The target is an AlpA family transcriptional regulator from the Rhizobium/Agrobacterium group.

Target sequence (residues cited without a prefix): MIFNDPVGFYTAREVCRITTLSRRSLYRYLDKGRFPYPVEFSKRRKVWWIPDVHQWIRDQLGKPRR

Starting antibody Fv (heavy chain H: and light chain L:, each numbered sequentially): VH: QVQLVQSGPEVKKPGASVKVSCKASGYTLTNSVISWVRQAPGQGLEWLGWIVFDYGTTNYAQKFQGRVTMTTDTSTSTASMELRSLRSDDTAVYYCARLIVFEAETRFPEETIALDPWGQGTLVTVSS VL: DIQMTQSPVSLSASVGDRVTITCRASQSISKYLNWYQQKPGRAPKLLIYYASNLHTGGPSRFSGRGSETEFSLTISSLQPEDFATYYCQQVNSPRLTFGQGTKLEIK

In silico complex, binder last:
């Protein structure tokens, strides 16, 4: 089955939808090194390798609560 | 259904360059990522890199960095790769393949990636 | 880069045999592993994705399993048309890598 554009990557919008992070939270996590680094398609277009995002989600679900 | 059609075979001398093209039949490559993979005679598959069709963003395998250039032409829906400074061990069949996304699990909305379809391959022979 | 190592490099088996091919990753790749089948003179064809999902149109005698670093492809009852070379591929990293291949010969 084929899903999503651009194929193979998530945009910031898609990342926020899938992770339930706000855009501000996404970039805060990224600044703190707590989110996978994006690939920059251009100066204003950052995308994330799909497996990286899902691995992050699984890592959050498997973490002990603090 | 959707097919990737590659340019014809090439014979080159050492030191030359070769450019192999890949075009979608009955389909545009908009938002596609095209991967290039080669296979020397009797050998396995070797990934050369990929290019994001619309943006031209590339990721090259380290071995080919500096010798390979991948480009796209949106007006003809064509992806191309050029390999420079050819050596005899660059003799191989060169494939293009499209990145595709699959739903991986139904319980959790996870997606994964594979290469499908592949072009028919382009034989590049480098001989002195 | 993530290195993928297949075993065996080649094998011969009879029609009807159960065959298992393995693939090991140099680091954890979760289940982000694909299997491709390549018949002589043809392009590779996607067979299995996400370690265990059979691609549409693939014969049910093919199954995959594994996670993290160790994976296998099993053919439950070998058929003459299964003569081919099989490649694993990781997609955990955007720098894709393949195993070296396993050539399956039918006696």
């Amino acid at each position: 089955m084929i899903f999503n554009d651009p194929v193979g990557f998530y945009t910031a919008r898609e990342v926020c939808r899938i992770t339930t992070l706000s855009r501000r939270s996404l970039y805060r996590y990224l600044d703190k090194g707590r989110f996978p680094y994006p690939v920059e398609f251009s100066k204003r277009r950052k995308v994330w390798w799909i497996p990286d995002v899902h691995q992050w989600i699984r890592d959050q679900l498997g973490k002990p609560r603090r | 259904q959707v097919q990737l059609v590659q340019s014809g075979p090439e014979v080159k001398k050492p030191g030359a360059s070769v450019k192999v093209s890949c075009k979608a039949s009955g389909y545009t490559l908009t938002n596609s990522v095209i991967s290039w993979v080669r296979q020397a005679p009797g050998q396995g598959l070797e990934w050369l890199g990929w290019i994001v069709f619309d943006y031209g963003t590339t990721n090259y395998a380290q071995k080919f960095q500096g010798r390979v250039t991948m480009t796209t032409d949106t007006s003809t829906s064509t992806a191309s790769m050029e390999l420079r400074s050819l050596r005899s061990d660059d003799t191989a069949v060169y494939y293009c393949a499209r990145l595709i996304v699959f739903e991986a699990e139904t319980r959790f909305p996870e997606e994964t990636i594979a290469l499908d379809p592949w072009g028919q391959g382009t034989l590049v022979t480098v001989s002195s | 880069d993530i290195q993928m190592t297949q075993s065996p490099v080649s094998l011969s088996a009879s029609v009807g045999d159960r065959v298992t091919i393995t693939c090991r990753a140099s680091q954890s790749i979760s289940k982000y592993l694909n299997w491709y089948q390549q018949k002589p003179g043809r392009a590779p064809k996607l067979l299995i994705y996400y370690a265990s999902n059979l691609h549409t149109g693939g014969p049910s005698r093919f199954s995959g399993r594994g996670s993290e670093t160790e994976f296998s492809l099993t053919i439950s009852s070998l058929q003459p048309e299964d003569f081919a070379t099989y490649y694993c591929q990781q997609v955990n990293s955007p720098r894709l890598t393949f195993g070296q291949g396993t050539k399956l010969e039918i006696k």

Every structure and binding outcome described here comes from computation, and none has been measured.

The first candidate, with H:I100T, is predicted to match the starting design. H:Ile100, in CDR-H3, only grazes Val7, and threonine does the same. So marginal a contact probably gains little from being hydrophobic and loses little when a hydroxyl is introduced. The starting design remains the best design so far.

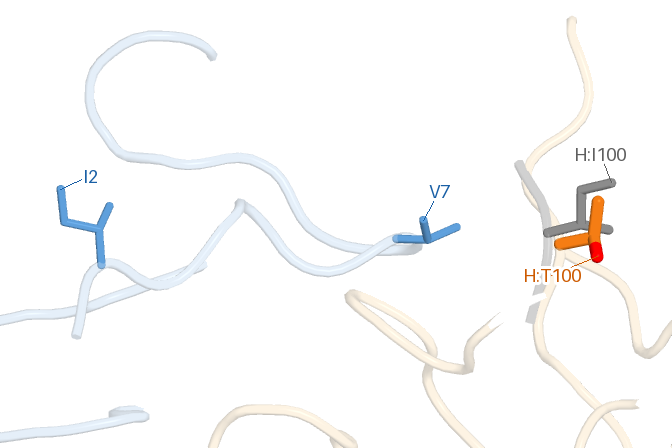
Close-up of H:I100T near Ile2 and Val7, with the old side chain in gray, the new one in orange and target residues in blue. Each close-up shows one of several predicted models, with close polar atoms joined by dashes; the description keeps to bonds found in a majority of the models.

The candidate with H:Y55H is a comparable predicted hit to the best design so far. In CDR-H2, H:Tyr55 packs against the strand residues Phe41 and Arg45 and hydrogen-bonds to Arg45. Histidine gives up Arg45 but stays against Phe41, forms a hydrogen bond with its backbone and also meets Phe3. The new contacts seem to offset the old, and tyrosine is retained.

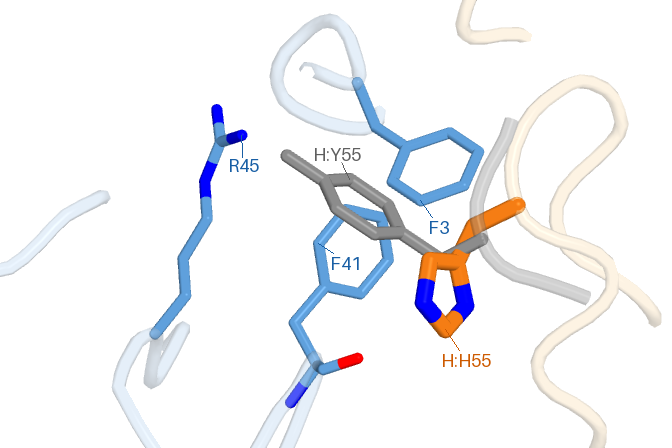
H:Y55H with target residues Phe3, Phe41 and Arg45.

For L:Y32D, the prediction is a probable impairment of binding. L:Tyr32, in CDR-L1, rests against Pro51 in a target helix, a favorable pairing of an aromatic face with a proline ring. With aspartate, the model cannot place the binder with confidence, so no new contacts can be described. A short, charged side chain is presumably a poor substitute for the ring, and the edit is dropped.

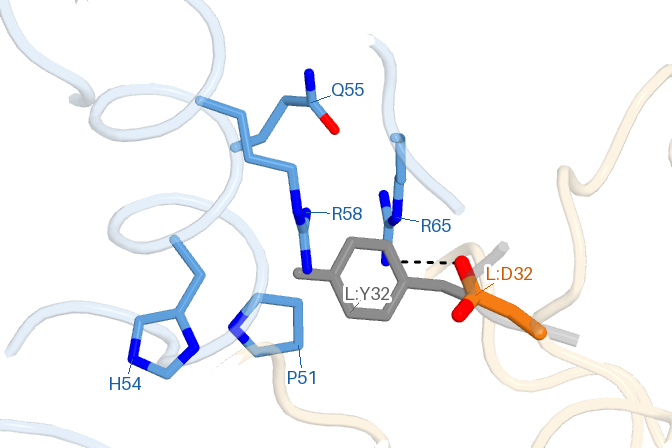
L:Y32D with Pro51, His54, Gln55, Arg58 and Arg65.

With H:V101Q in place, the binder appears in the model to outbind the best design so far. H:Val101, in CDR-H3, makes nonpolar contact with Val7 and Ile50. Glutamine keeps Ile50, lets go of Val7 and hydrogen-bonds to the backbone of Gly8, while H:Glu111 loses its hydrogen bond to Tyr10. Glycine leaves its backbone accessible, and an amide long enough to reach it may be worth more than the lost contacts. The edit is carried forward.

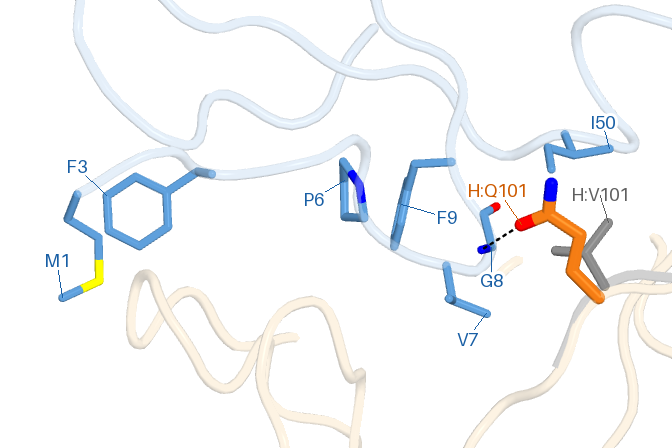
H:V101Q with the target's Pro6, Val7, Gly8, Phe9 and Ile50.

The H:I113L candidate is expected to bind the target about as strongly as the best design so far. Isoleucine and leucine at this CDR-H3 position both lie against Gly8, Trp49 and Pro51. The two have the same size and differ in branching, which this largely nonpolar patch seems not to distinguish. H:Ile113 stays.

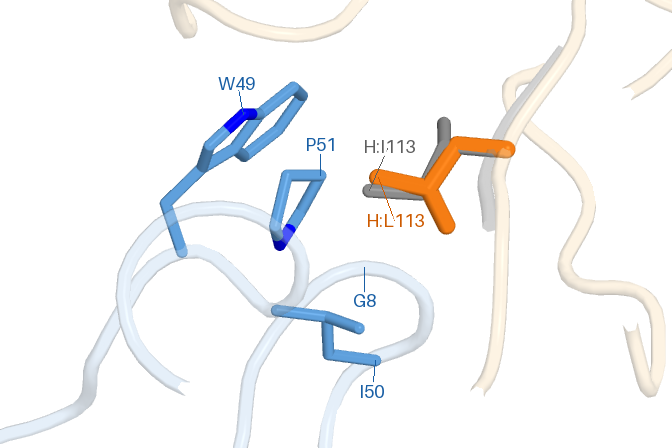
H:I113L among Gly8, Trp49, Ile50 and Pro51.

The bottom line on H:N31T is that predicted binding is essentially unaffected. H:Asn31, in CDR-H1, touches Asn4 and forms a backbone-to-backbone hydrogen bond with Val7. Threonine preserves both and adds contact with Asp5. Because the hydrogen bond uses only main-chain atoms, it plausibly survives an exchange of small polar side chains. The edit is not adopted.

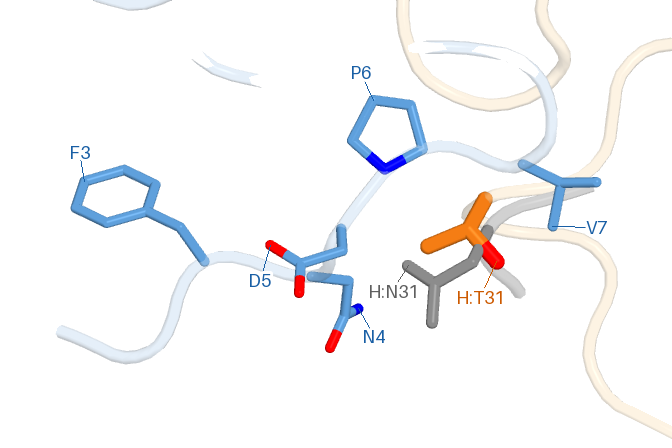
H:N31T beside the target segment from Phe3 to Val7.

The binder with L:V91I is predicted to match the best design so far. L:Val91, in CDR-L3, hydrogen-bonds to Trp49 through its own backbone, and isoleucine does likewise. Both side chains are hydrophobic and β-branched, and the extra carbon finds no new partner on the target. Valine is kept.

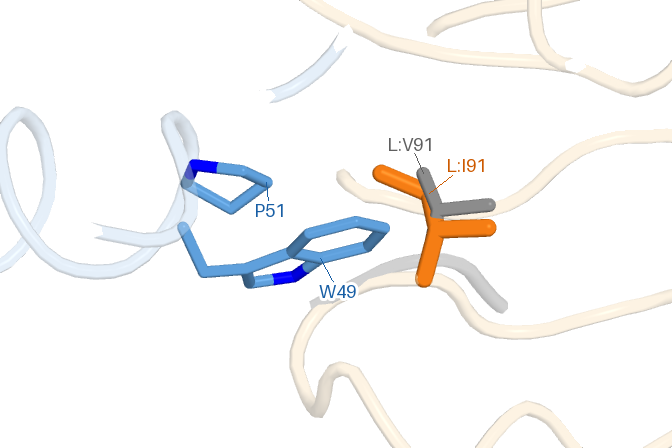
L:V91I with Trp49 and Pro51.

The candidate with H:Y55W is modelled as a hit comparable to the best design so far. Tryptophan keeps the packing of H:Tyr55 against Phe41 and Arg45 and extends it to Pro6 and Val47. It hydrogen-bonds to the backbone of Asn4 in place of Arg45, and neighboring H:Thr57 shifts from Phe41 to Val39. The larger ring covers more of the target without a predicted gain, so tyrosine stays.

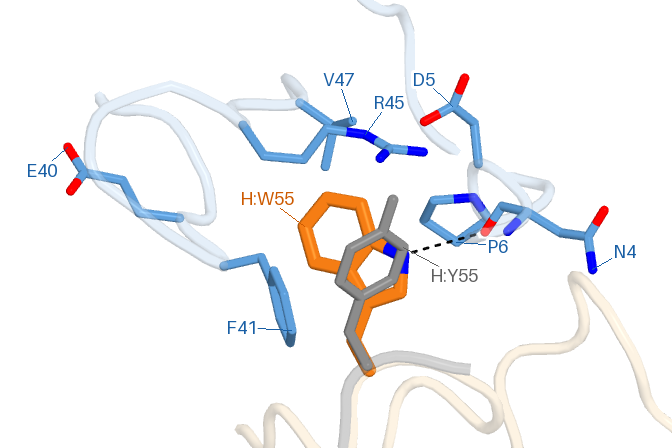
H:Y55W with Asn4, Pro6, Phe41, Arg45 and Val47.

For L:Y32K, the prediction is a probable large impairment of binding. The contact between L:Tyr32 and Pro51 gives way to a complex whose arrangement is too uncertain to interpret. Lysine is long and flexible and offers no flat face to the proline. Since both charges fare poorly here, loss of the ring is a likelier common cause than the sign of the charge. The edit is discarded.

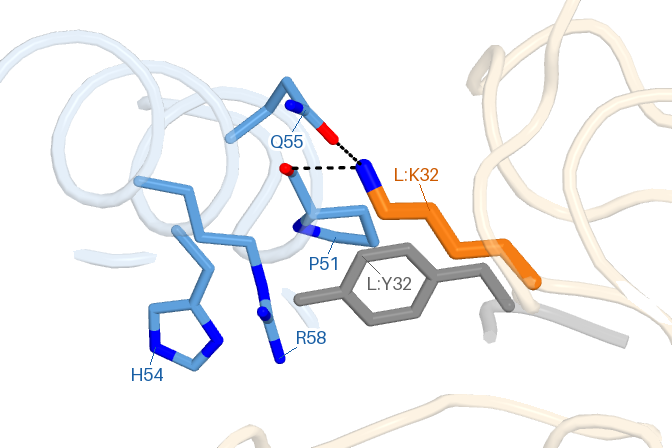
L:Y32K with Pro51, His54, Gln55 and Arg58.

With L:P94M in place, the binder appears, by prediction, to outbind the best design so far. L:Pro94, in CDR-L3, contacts only Trp49. Methionine holds that contact and also reaches Val39 on a target strand. Its long, flexible, nonpolar side chain probably helps by bridging hydrophobic residues that the compact proline cannot span. The edit joins H:V101Q in the best design so far.

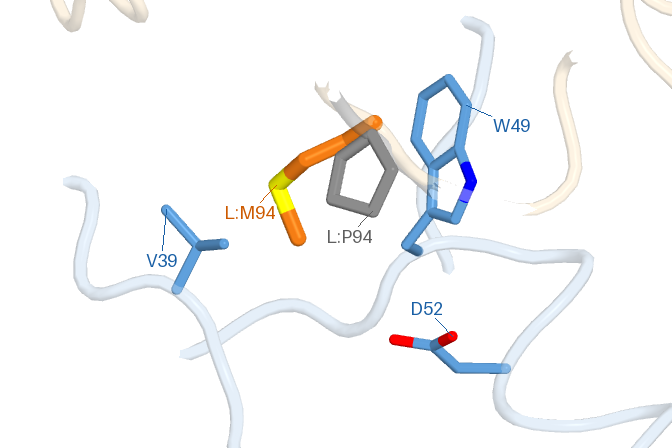
L:P94M with Val39, Trp49 and Asp52.

The L:Y32G candidate is expected to bind the target far less strongly than the best design so far. Glycine removes the side chain that covers Pro51 and makes no lasting contact of its own. As it introduces no charge, the result supports the inference that the tyrosine side chain itself matters, although added loop flexibility could also contribute. L:Tyr32 is retained.

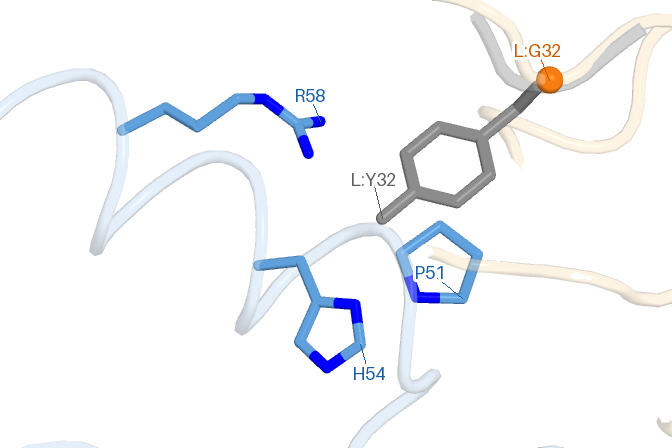
L:Y32G with Pro51, His54 and Arg58.

The bottom line on L:V91T is poorer predicted binding. Threonine keeps the backbone hydrogen bond that L:Val91 makes with Trp49, so the contacts do not explain the decline. Threonine resembles valine in shape but has a hydroxyl in place of a methyl. Given that isoleucine is tolerated, the position may need a nonpolar side chain, perhaps to support the loop. The edit is not kept.

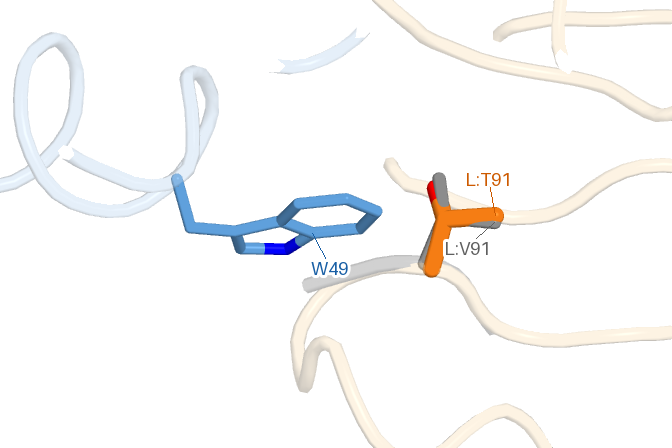
L:V91T next to Trp49.

The binder with H:E111P is predicted to outbind the best design so far. Without its earlier hydrogen bond, H:Glu111 in CDR-H3 only brushes Tyr10, Ile50 and His54. Proline settles against the helix residues Ile50 and His54, while H:Gln101 ceases to pack against Ile50. Replacing an underused charge with a nonpolar ring probably suits this surface, and proline may also stiffen the long loop. The edit is carried forward alongside H:V101Q and L:P94M.

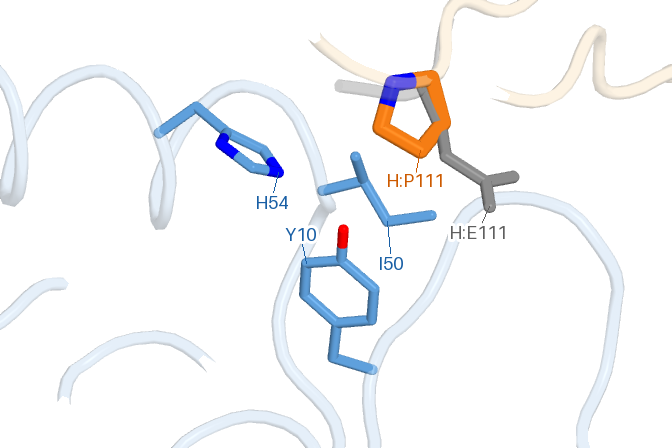
H:E111P with Tyr10, Ile50 and His54.

The candidate with H:Y55E is a comparable predicted hit to the best design so far. Glutamate still lies against Phe41, replaces tyrosine's packing and hydrogen bond at Arg45 with a salt bridge, and hydrogen-bonds to Ser42, including its backbone. These polar contacts may just compensate for the missing ring and the cost of stripping water from a charge. Tyrosine remains, although histidine, tryptophan and glutamate all seem serviceable.

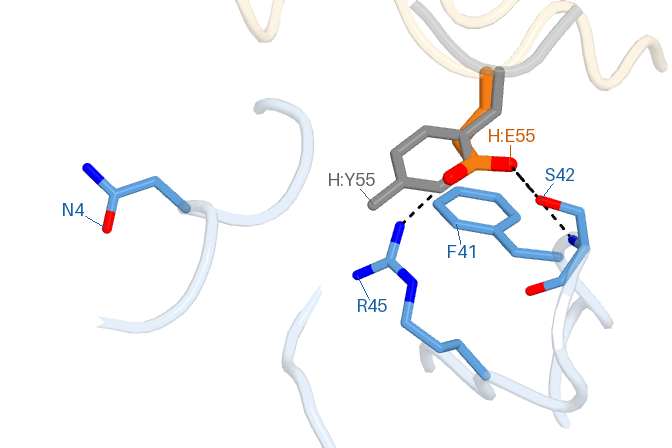
H:Y55E with Asn4, Phe41, Ser42 and Arg45.

For H:V33L, predicted binding is probably a wash. In the best design so far, H:Val33 of CDR-H1 sits at the edge of contact with Pro6, Val7 and Phe9. The longer leucine packs against Phe9, as L:Met94 now also does, but H:Asn31 loses touch with Asn4. The gains and the loss may cancel, and the edit is not adopted.

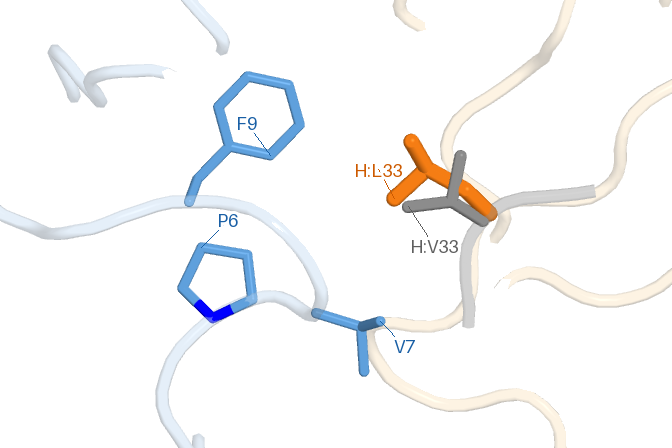
H:V33L with Pro6, Val7 and Phe9.

The best design overall carries H:V101Q, H:E111P and L:P94M. It is predicted to bind far better than the starting design, and its interface is modelled with confidence.

Final sequence: VH: QVQLVQSGPEVKKPGASVKVSCKASGYTLTNSVISWVRQAPGQGLEWLGWIVFDYGTTNYAQKFQGRVTMTTDTSTSTASMELRSLRSDDTAVYYCARLIQFEAETRFPEPTIALDPWGQGTLVTVSS VL: DIQMTQSPVSLSASVGDRVTITCRASQSISKYLNWYQQKPGRAPKLLIYYASNLHTGGPSRFSGRGSETEFSLTISSLQPEDFATYYCQQVNSMRLTFGQGTKLEIK

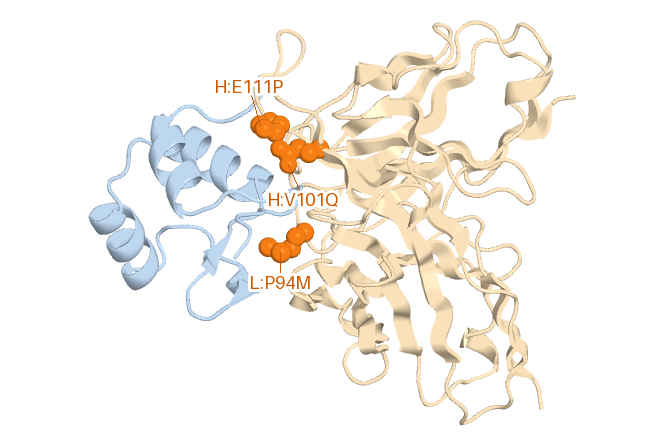
The final complex, with the target in pale blue, the binder in pale orange and side chains that differ from the start as orange spheres.

The predictions favor a binder that surrounds Trp49 and the adjoining helix with largely nonpolar side chains. H:Leu99, H:Ile113, L:Met94 and L:Leu96 pack against Trp49, while the backbones of L:Val91 and L:Asn92 hydrogen-bond to it. Tyrosine is favored at L:32 to cover Pro51, a long hydrophobic side chain at L:94 to reach Val39, and proline at H:111 against Ile50 and His54. Leucine serves as well as isoleucine at H:113, and isoleucine as well as valine at L:91.

Along the target's N-terminal loop, the models favor hydrogen bonds to the backbone, made by the H:Gln101 side chain at Gly8 and the H:Asn31 main chain at Val7, with H:Trp50 against Phe9. Phe41 is covered by H:Val52, H:Thr57 and position H:55, which accepts aromatic or acidic side chains that keep this contact and find a polar partner. H:Glu110 forms a salt bridge with Arg58, and L:Ser30 and the framework residue L:Glu68 meet Arg65, although none of these three positions is tested by an edit.

The changes to avoid, according to the predictions, are a charged residue or glycine at L:32 and polar threonine at L:91. Extra contacts at H:31, H:33 or H:55 bring no predicted gain, and the conservative exchange tried at H:113 or a hydroxyl at H:100 makes little difference.